# Designing a minibinder for a Limnohabitans transferase

The target is the 4'-phosphopantetheinyl transferase domain-containing protein from Limnohabitans sp. Jir72.

Target sequence: MALDLECIDPAQEIVFQQFVDSDELQSIRSSLSGLTHLEQISLIWTCKEALGKVMGCGLTVPSDFLAVAGAEPSLCFEQPQGSVSGWRGLFRNCPQFSWYAWKLEDYWLTVVAPAQSRLIFISPSL

Starting binder: MIIEYENNSVYVIPEDYAVFVVNVKDVLYAIIVYDEDDDIDEDTLRKYFDPETNTLYIIDSDGRRLTFRIDDDGDIDATIEDLDN

Modelled complex:
């Protein structure tokens, strides 16, 4: 499993867009409709970074090989002191892994783990 | 027990679960990852934060205490100790 932490950075929008195809973006868009375009493509970027770490290849493979497939909101990431917005989803070509992501201020925190994994998110903030 | 990860994060495997800890703008966040087939009791994992020392504590059901804090350089110091000793 692996983690990636990425700033949602307008200066990186052109770079992130080059790694996101329209089919994978559409696969997540309805579940993330409250987010901006930059937030959506930044999420996909962090998922691909984390999957590349899991596979030991980084971003040296074609980006469409690392494509995401679907997303759903996940309430299992709520904390006793409040809720943190979280999502989870799959990969097009790697169904043995799932991604799990939390939006923390202007960052995505993304974990890629085996599909049968359980996750507990801990936030000390009030 | 692996303690070291990239860019303001640490990765620790005390037994049948893994812990990622990250520093985001001087706030510690943690993610515990385990296999659904493992016999992990989520209700017995104790988690608390000491704001005076900026330290996150995780105590597992086997009596291990994981301690995470942000040092003066902004790096995460991580320790594991066995409370049964």
């Amino acid at each position: 499993m692996a983690l990636d932490l990425e700033c949602i950075d307008p200066a990186q929008e052109i770079v992130f867009q080059q790694f996101v195809d329209s089919d994978e973006l559409q696969s997540i868009r309805s579940s993330l409709s409250g987010l901006t375009h930059l937030e959506q493509i930044s999420l996909i970027w962090t998922c691909k970074e984390a999957l590349g770490k899991v596979m030991g290849c980084g971003l040296t493979v074609p980006s469409d090989f690392l494509a995401v497939a679907g997303a759903e909101p996940s309430l299992c990431f709520e904390q006793p002191q409040g809720s943190v917005s979280g999502w989870r989803g799959l990969f097009r070509n790697c169904p043995q892994f799932s991604w799990y992501a939390w939006k923390l201020e202007d960052y995505w925190l993304t974990v890629v783990a085996p599909a049968q994994s359980r996750l507990i998110f801990i936030s000390p903030s009030l | 027990m692996i303690i070291e990860y990239e860019n303001n994060s640490v990765y620790v495997i005390p037994e049948d679960y893994a812990v990622f800890v990250v520093n985001v703008k001087d706030v510690l966040y943690a993610i515990i990852v385990y296999d659904e087939d493992d016999d992990i009791d989520e209700d017995t994992l104790r988690k608390y934060f000491d704001p005076e020392t900026n330290t996150l504590y995780i105590i597992d059901s086997d009596g291990r205490r994981l301690t995470f804090r942000i040092d003066d350089d902004g790096d995460i110091d991580a320790t594991i100790e066995d409370l049964d000793n």

The structures and binding outcomes here are all computed predictions, with no measurements behind them.

## 1. Positions 33, 41 and 47

Does the binder gain or lose affinity with valine 33 to isoleucine, aspartate 41 to threonine and lysine 47 to tyrosine?

Prediction: Neither; affinity is conserved. Ile33 still meets the target's Met1 and Leu119, Tyr47 inherits lysine's contact with target Ile122, and Thr41 only grazes the surface. The starting design remains the current lead.

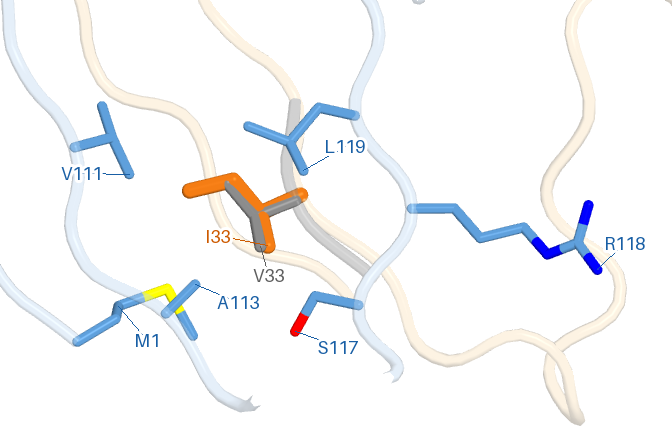
Valine 33 to isoleucine near Met1 and Leu119, with the old side chain gray, the new one orange and target residues blue. The close-ups each come from a single predicted structure, whose polar contacts are dashed; the description keeps to bonds found in a majority of the models.

## 2. Positions 20, 31 and 33

Do phenylalanine 20 to methionine, isoleucine 31 to phenylalanine and valine 33 to leucine make the association less stable?

Prediction: Yes, much less. On the binder's third and fourth strands, Met20 loses the target's Ala2 and Phe31 loses Val111, although Leu33 reaches Ala113 and Ser117. All remain hydrophobic, so shape may be the problem.

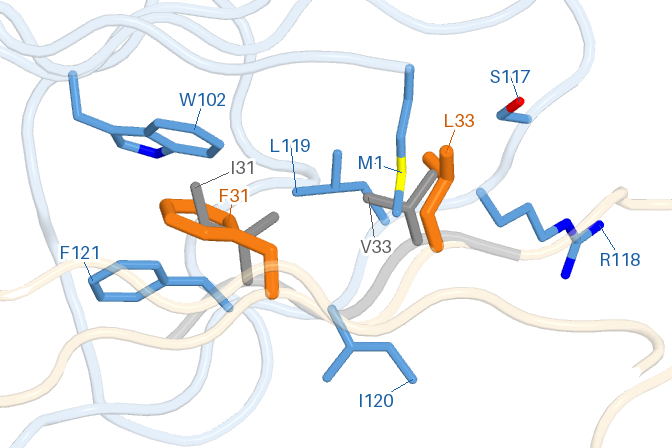
Isoleucine 31 to phenylalanine and valine 33 to leucine, with target Trp102, Leu119 and Phe121.

## 3. Positions 23, 30 and 34

What affinity change follows asparagine 23 to phenylalanine, alanine 30 to tyrosine and tyrosine 34 to glutamine?

Prediction: A large decrease. Positions 30 and 34 keep their backbone hydrogen bonds to the target's strand, but Gln34 loses the ring's contact with Ile120. Binder Glu36 also loses its salt bridge to target Arg118.

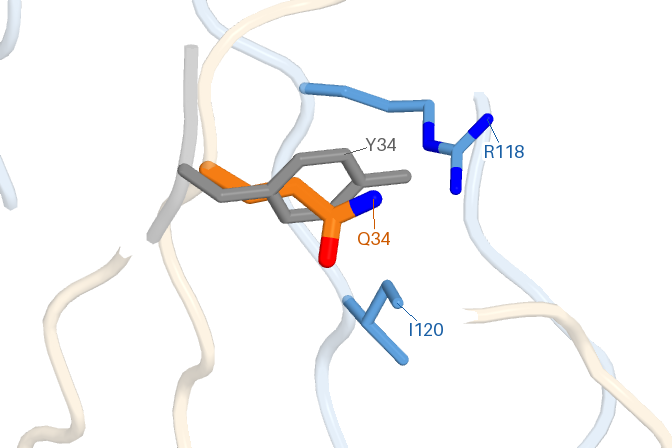
Tyrosine 34 to glutamine beside target Arg118 and Ile120.

## 4. Positions 30, 34 and 42

Is affinity gained or lost with alanine 30 to valine, tyrosine 34 to tryptophan and glutamate 42 to lysine?

Prediction: Much is lost. The original residues lie along the target's Arg118, Ile120 and Ile122. Extra bulk might crowd that strand, but the mutant cannot be placed reliably, so its contacts are unknown.

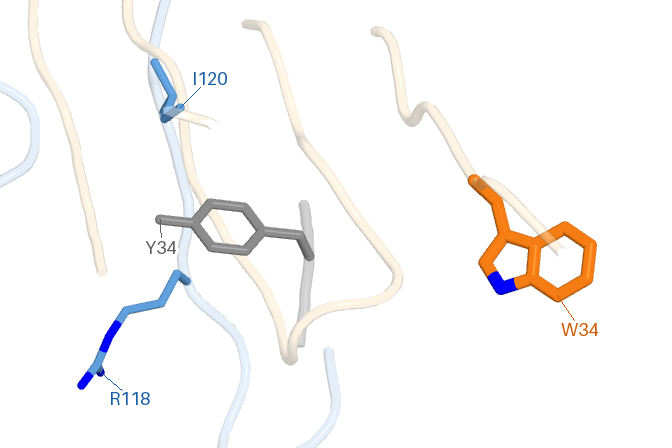
Tyrosine 34 to tryptophan, overlaid on the earlier pose near target Arg118 and Ile120.

## 5. Positions 22, 36 and 56

Do valine 22 to leucine, glutamate 36 to glutamine and leucine 56 to tyrosine destabilize the complex?

Prediction: Yes. Leu22 loses the target's Leu3, and the neutral loop residue Gln36 cannot form a salt bridge with Arg118. Tyr56 reaches target Pro124 and Leu126, apparently without compensating.

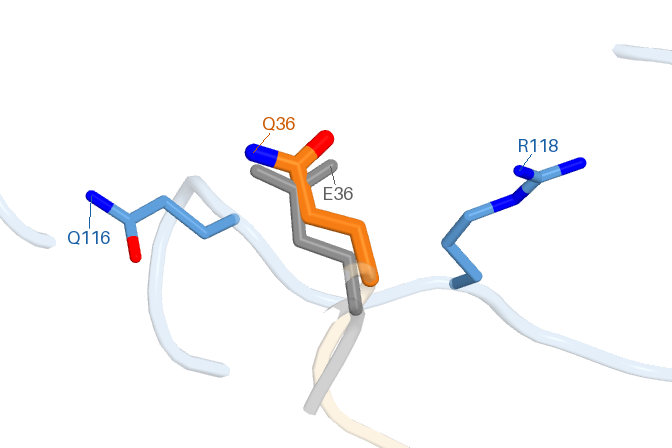
Glutamate 36 to glutamine beside target Gln116 and Arg118.

## 6. Positions 25, 32 and 58

How does affinity change with lysine 25 to arginine, isoleucine 32 to threonine and isoleucine 58 to valine?

Prediction: It falls sharply. In the current lead, Ile32 hydrogen-bonds to the backbone of target Ile120 and rests against Ile122. Polar threonine may suit that greasy spot poorly, though no dependable model of the complex emerges.

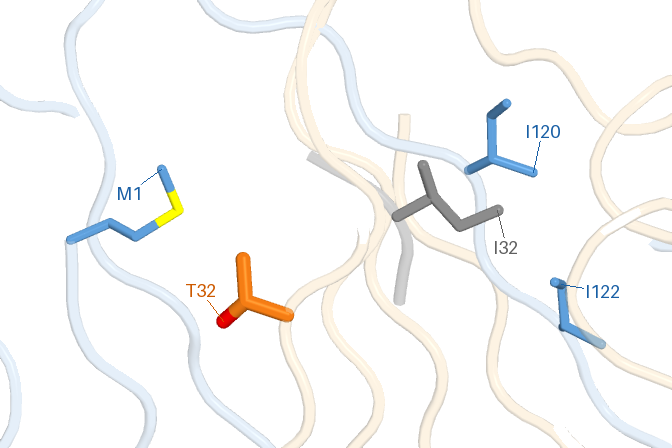
Isoleucine 32 to threonine, overlaid on the earlier pose near target Ile120 and Ile122.

## 7. Positions 20, 25 and 29

Does the mutant with phenylalanine 20 to tryptophan, lysine 25 to arginine and tyrosine 29 to glutamate gain or lose affinity?

Prediction: It loses affinity. Arg25 preserves the salt bridges to target Glu105 and Asp106, and Glu29 adds a hydrogen bond to Ser123. However, Trp20 loses Val111, and Glu29 brings a charge beside hydrophobic Leu104 and Phe121.

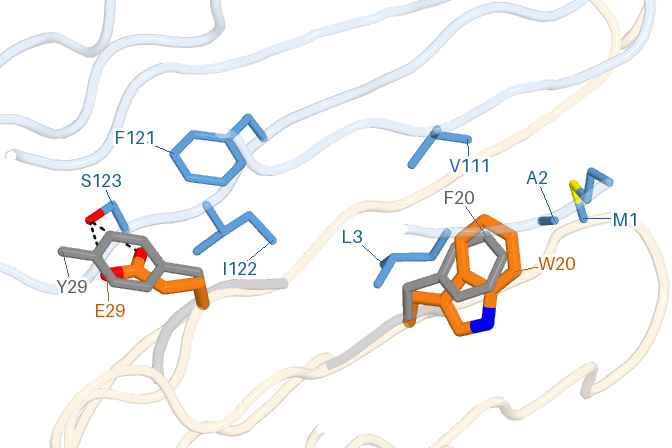
Tyrosine 29 to glutamate and phenylalanine 20 to tryptophan, with target Leu3, Val111, Phe121 and Ser123.

## 8. Positions 29, 34 and 56

Is the association less stable with tyrosine 29 to phenylalanine, tyrosine 34 to glutamate and leucine 56 to phenylalanine?

Prediction: Yes, far less. Phe29 adds contact with the target's Pro124, and Phe56 settles against Ile122. Glu34 takes over Glu36's salt bridge to Arg118 but loses Ile120, again suggesting that Tyr34's ring matters.

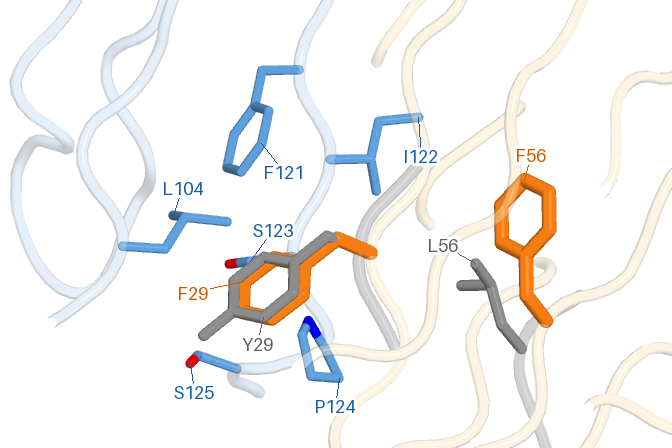
Tyrosine 29 to phenylalanine and leucine 56 to phenylalanine, with target Phe121, Ile122 and Pro124.

## 9. Positions 11, 47 and 49

What happens to affinity with tyrosine 11 to leucine, lysine 47 to tyrosine and phenylalanine 49 to tryptophan?

Prediction: It increases. On the fifth strand, Tyr47 and Trp49 keep target Ile122 and Pro124 as partners, perhaps covering them better. The gain comes although Leu11 leaves Met1 and Glu36's salt bridge disappears. Tyr47 also appeared in neutral mutant 1, so it may not suffice alone. This mutant becomes the current lead.

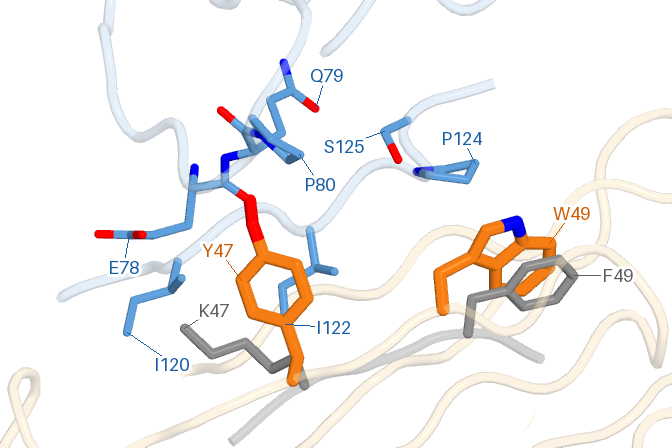
Lysine 47 to tyrosine and phenylalanine 49 to tryptophan, with target Ile122 and Pro124.

## 10. Positions 28, 29 and 30

Do leucine 28 to lysine, tyrosine 29 to valine and alanine 30 to leucine raise or lower affinity?

Prediction: They lower it greatly. The start of the fourth strand seems to shift toward the target's Phe77 and Gln79. Val29 loses Leu104, Ser123 and Pro124, while binder Lys25 loses its salt bridge to Glu105.

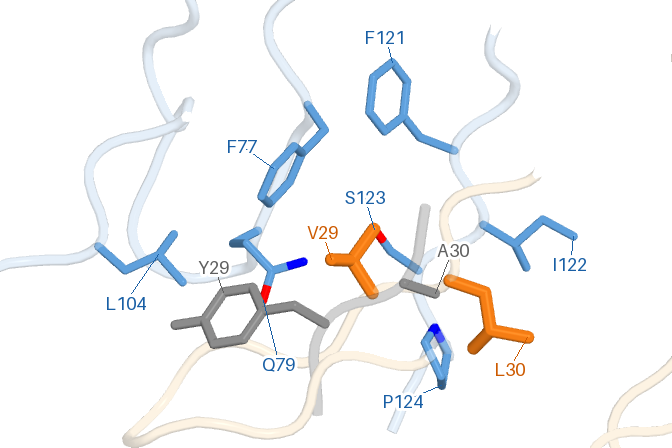
Tyrosine 29 to valine and alanine 30 to leucine, with target Phe77, Leu104, Phe121 and Pro124.

## 11. Positions 29, 31 and 45

Do tyrosine 29 to arginine, isoleucine 31 to alanine and leucine 45 to isoleucine weaken the association?

Prediction: No, stability is about the same. Long Arg29 keeps the target's Leu104 and Phe121 and hydrogen-bonds to Ser123. Ala31 gives up most of a hydrophobic cluster around Trp102 and Leu119, and the contacts do not explain why this is tolerated. The current lead stays.

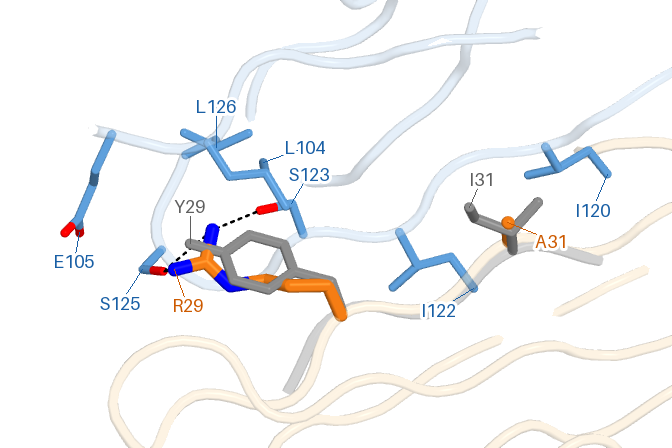
Tyrosine 29 to arginine and isoleucine 31 to alanine, with target Leu104, Ile120 and Ser123.

## 12. Positions 20, 42 and 47

What is the affinity change for phenylalanine 20 to glutamate, glutamate 42 to isoleucine and tyrosine 47 to leucine?

Prediction: A large decrease. Glu20 keeps the target's Leu3 but loses Met1, Ala2 and Val111, a patch probably ill-suited to charge. Ile42 trades a salt bridge with Arg118, present in the current lead, for contact with Ile120. Leu47 retains Ile122.

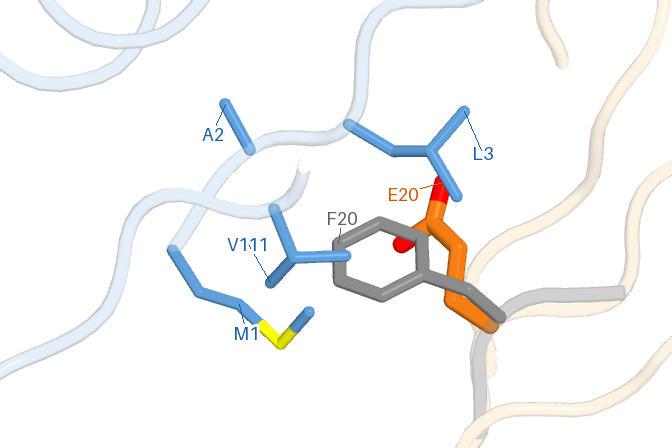
Phenylalanine 20 to glutamate among target Met1, Ala2, Leu3 and Val111.

## 13. Positions 7, 15 and 45

Does the binder gain or lose affinity with asparagine 7 to glycine, glutamate 15 to aspartate and leucine 45 to phenylalanine?

Prediction: It gains affinity. Phe45, on the fifth strand, rests against target Ile120, which leucine only brushed, and binder Ile32 now joins it. The two loop substitutions make no lasting target contact, so the ring is the likeliest cause. This mutant becomes the current lead.

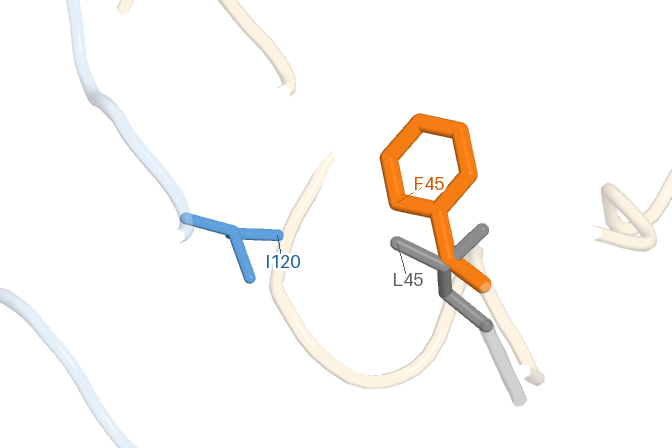
Leucine 45 to phenylalanine beside target Ile120.

## 14. Positions 16, 33 and 80

Do aspartate 16 to arginine, valine 33 to isoleucine and isoleucine 80 to valine make the complex less stable?

Prediction: No, stability hardly changes. Ile33 keeps valine's target partners, Met1 and Leu119, and the other positions lie off the interface. The current lead is retained.

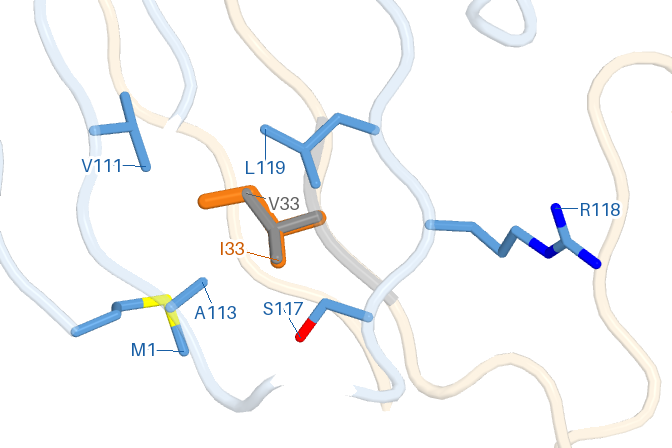
Valine 33 to isoleucine near target Met1 and Leu119.

## 15. Positions 33, 41 and 69

What affinity change accompanies valine 33 to isoleucine, aspartate 41 to threonine and arginine 69 to threonine?

Prediction: None to speak of. Ile33 again matches valine, and neither threonine engages the target. Binder Glu36 loses its backbone hydrogen bond to Gln116 at no evident cost. The current lead stands.

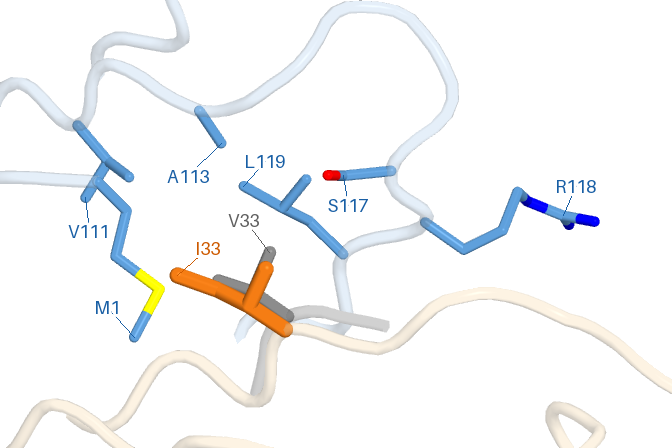
Valine 33 to isoleucine, with target Met1, Val111 and Leu119.

## 16. Positions 30, 42 and 49

Is affinity gained or lost with alanine 30 to tyrosine, glutamate 42 to arginine and tryptophan 49 to leucine?

Prediction: It is lost. Tyr30 keeps its hold on target Ile122, but Leu49 swaps Pro124 for Leu126, and binder Ile32 loses side-chain contact with Ile120. Thinner coverage of this hydrophobic stretch may be responsible.

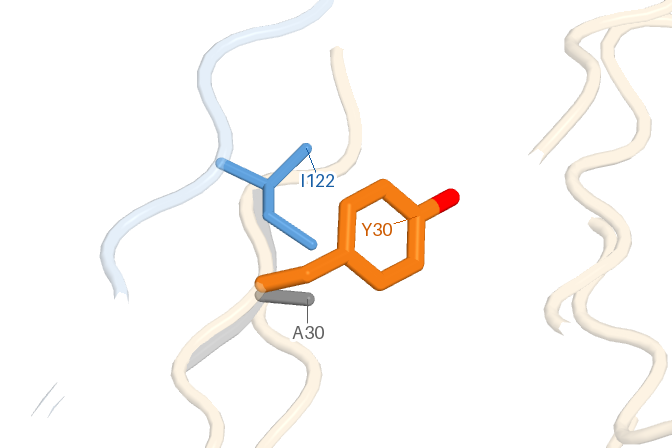
Alanine 30 to tyrosine beside target Ile122.

## 17. Positions 6, 25 and 34

Do glutamate 6 to aspartate, lysine 25 to glycine and tyrosine 34 to lysine destabilize the association?

Prediction: Yes. Asp6 keeps the salt bridge to target Lys53, but Gly25 forfeits those to Glu105 and Asp106. Lys34 loses Ile120 and places a positive charge beside Arg118, which may add repulsion.

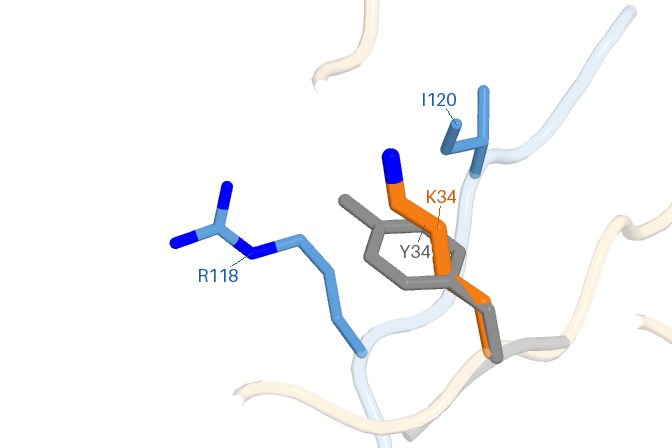
Tyrosine 34 to lysine beside target Arg118 and Ile120.

## What this target wants

Mutant 13 is the best design overall, with a confidently modelled interface and higher predicted affinity than the start. It carries Leu11, Tyr47 and Trp49 from mutant 9, plus Gly7, Asp15 and Phe45.

Final binder: MIIEYEGNSVLVIPDDYAVFVVNVKDVLYAIIVYDEDDDIDEDTFRYYWDPETNTLYIIDSDGRRLTFRIDDDGDIDATIEDLDN

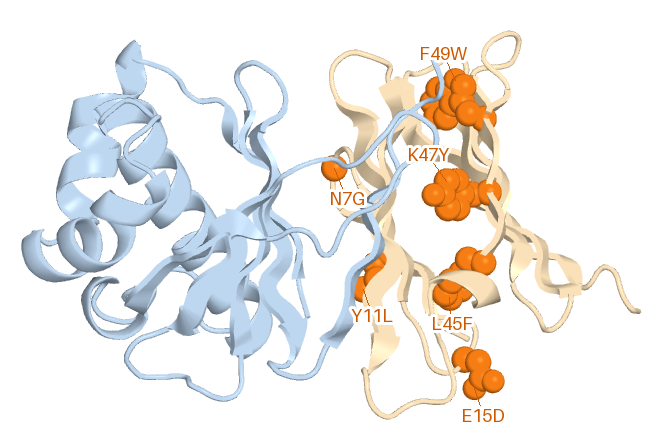
The final complex, with the target pale blue, the binder pale orange and side chains that differ from the start as orange spheres.

Substitutions always came in groups, so single-position lessons are inferences. The predictions favor a binder strand that pairs through the backbone of residues 30, 32 and 34 with the target's Ile122, Ile120 and Arg118. Alongside it, they favor aromatic rings at 45, 47 and 49, covering target Ile120, Ile122 and Pro124.

They also favor keeping Phe20 against the target's N-terminus and Val111, a small alanine at 30, hydrophobic Ile32 and aromatic Tyr34. Position 33 accepts valine or isoleucine, and arginine at 29 was tolerated together with alanine at 31. At the edges, the best design pairs Lys25 with target Glu105 and Asp106, and Glu6 with Lys53.

Avoid enlarging Ala30 or replacing Phe20 or Tyr34, especially with charged residues: every mutant that did so lost predicted affinity.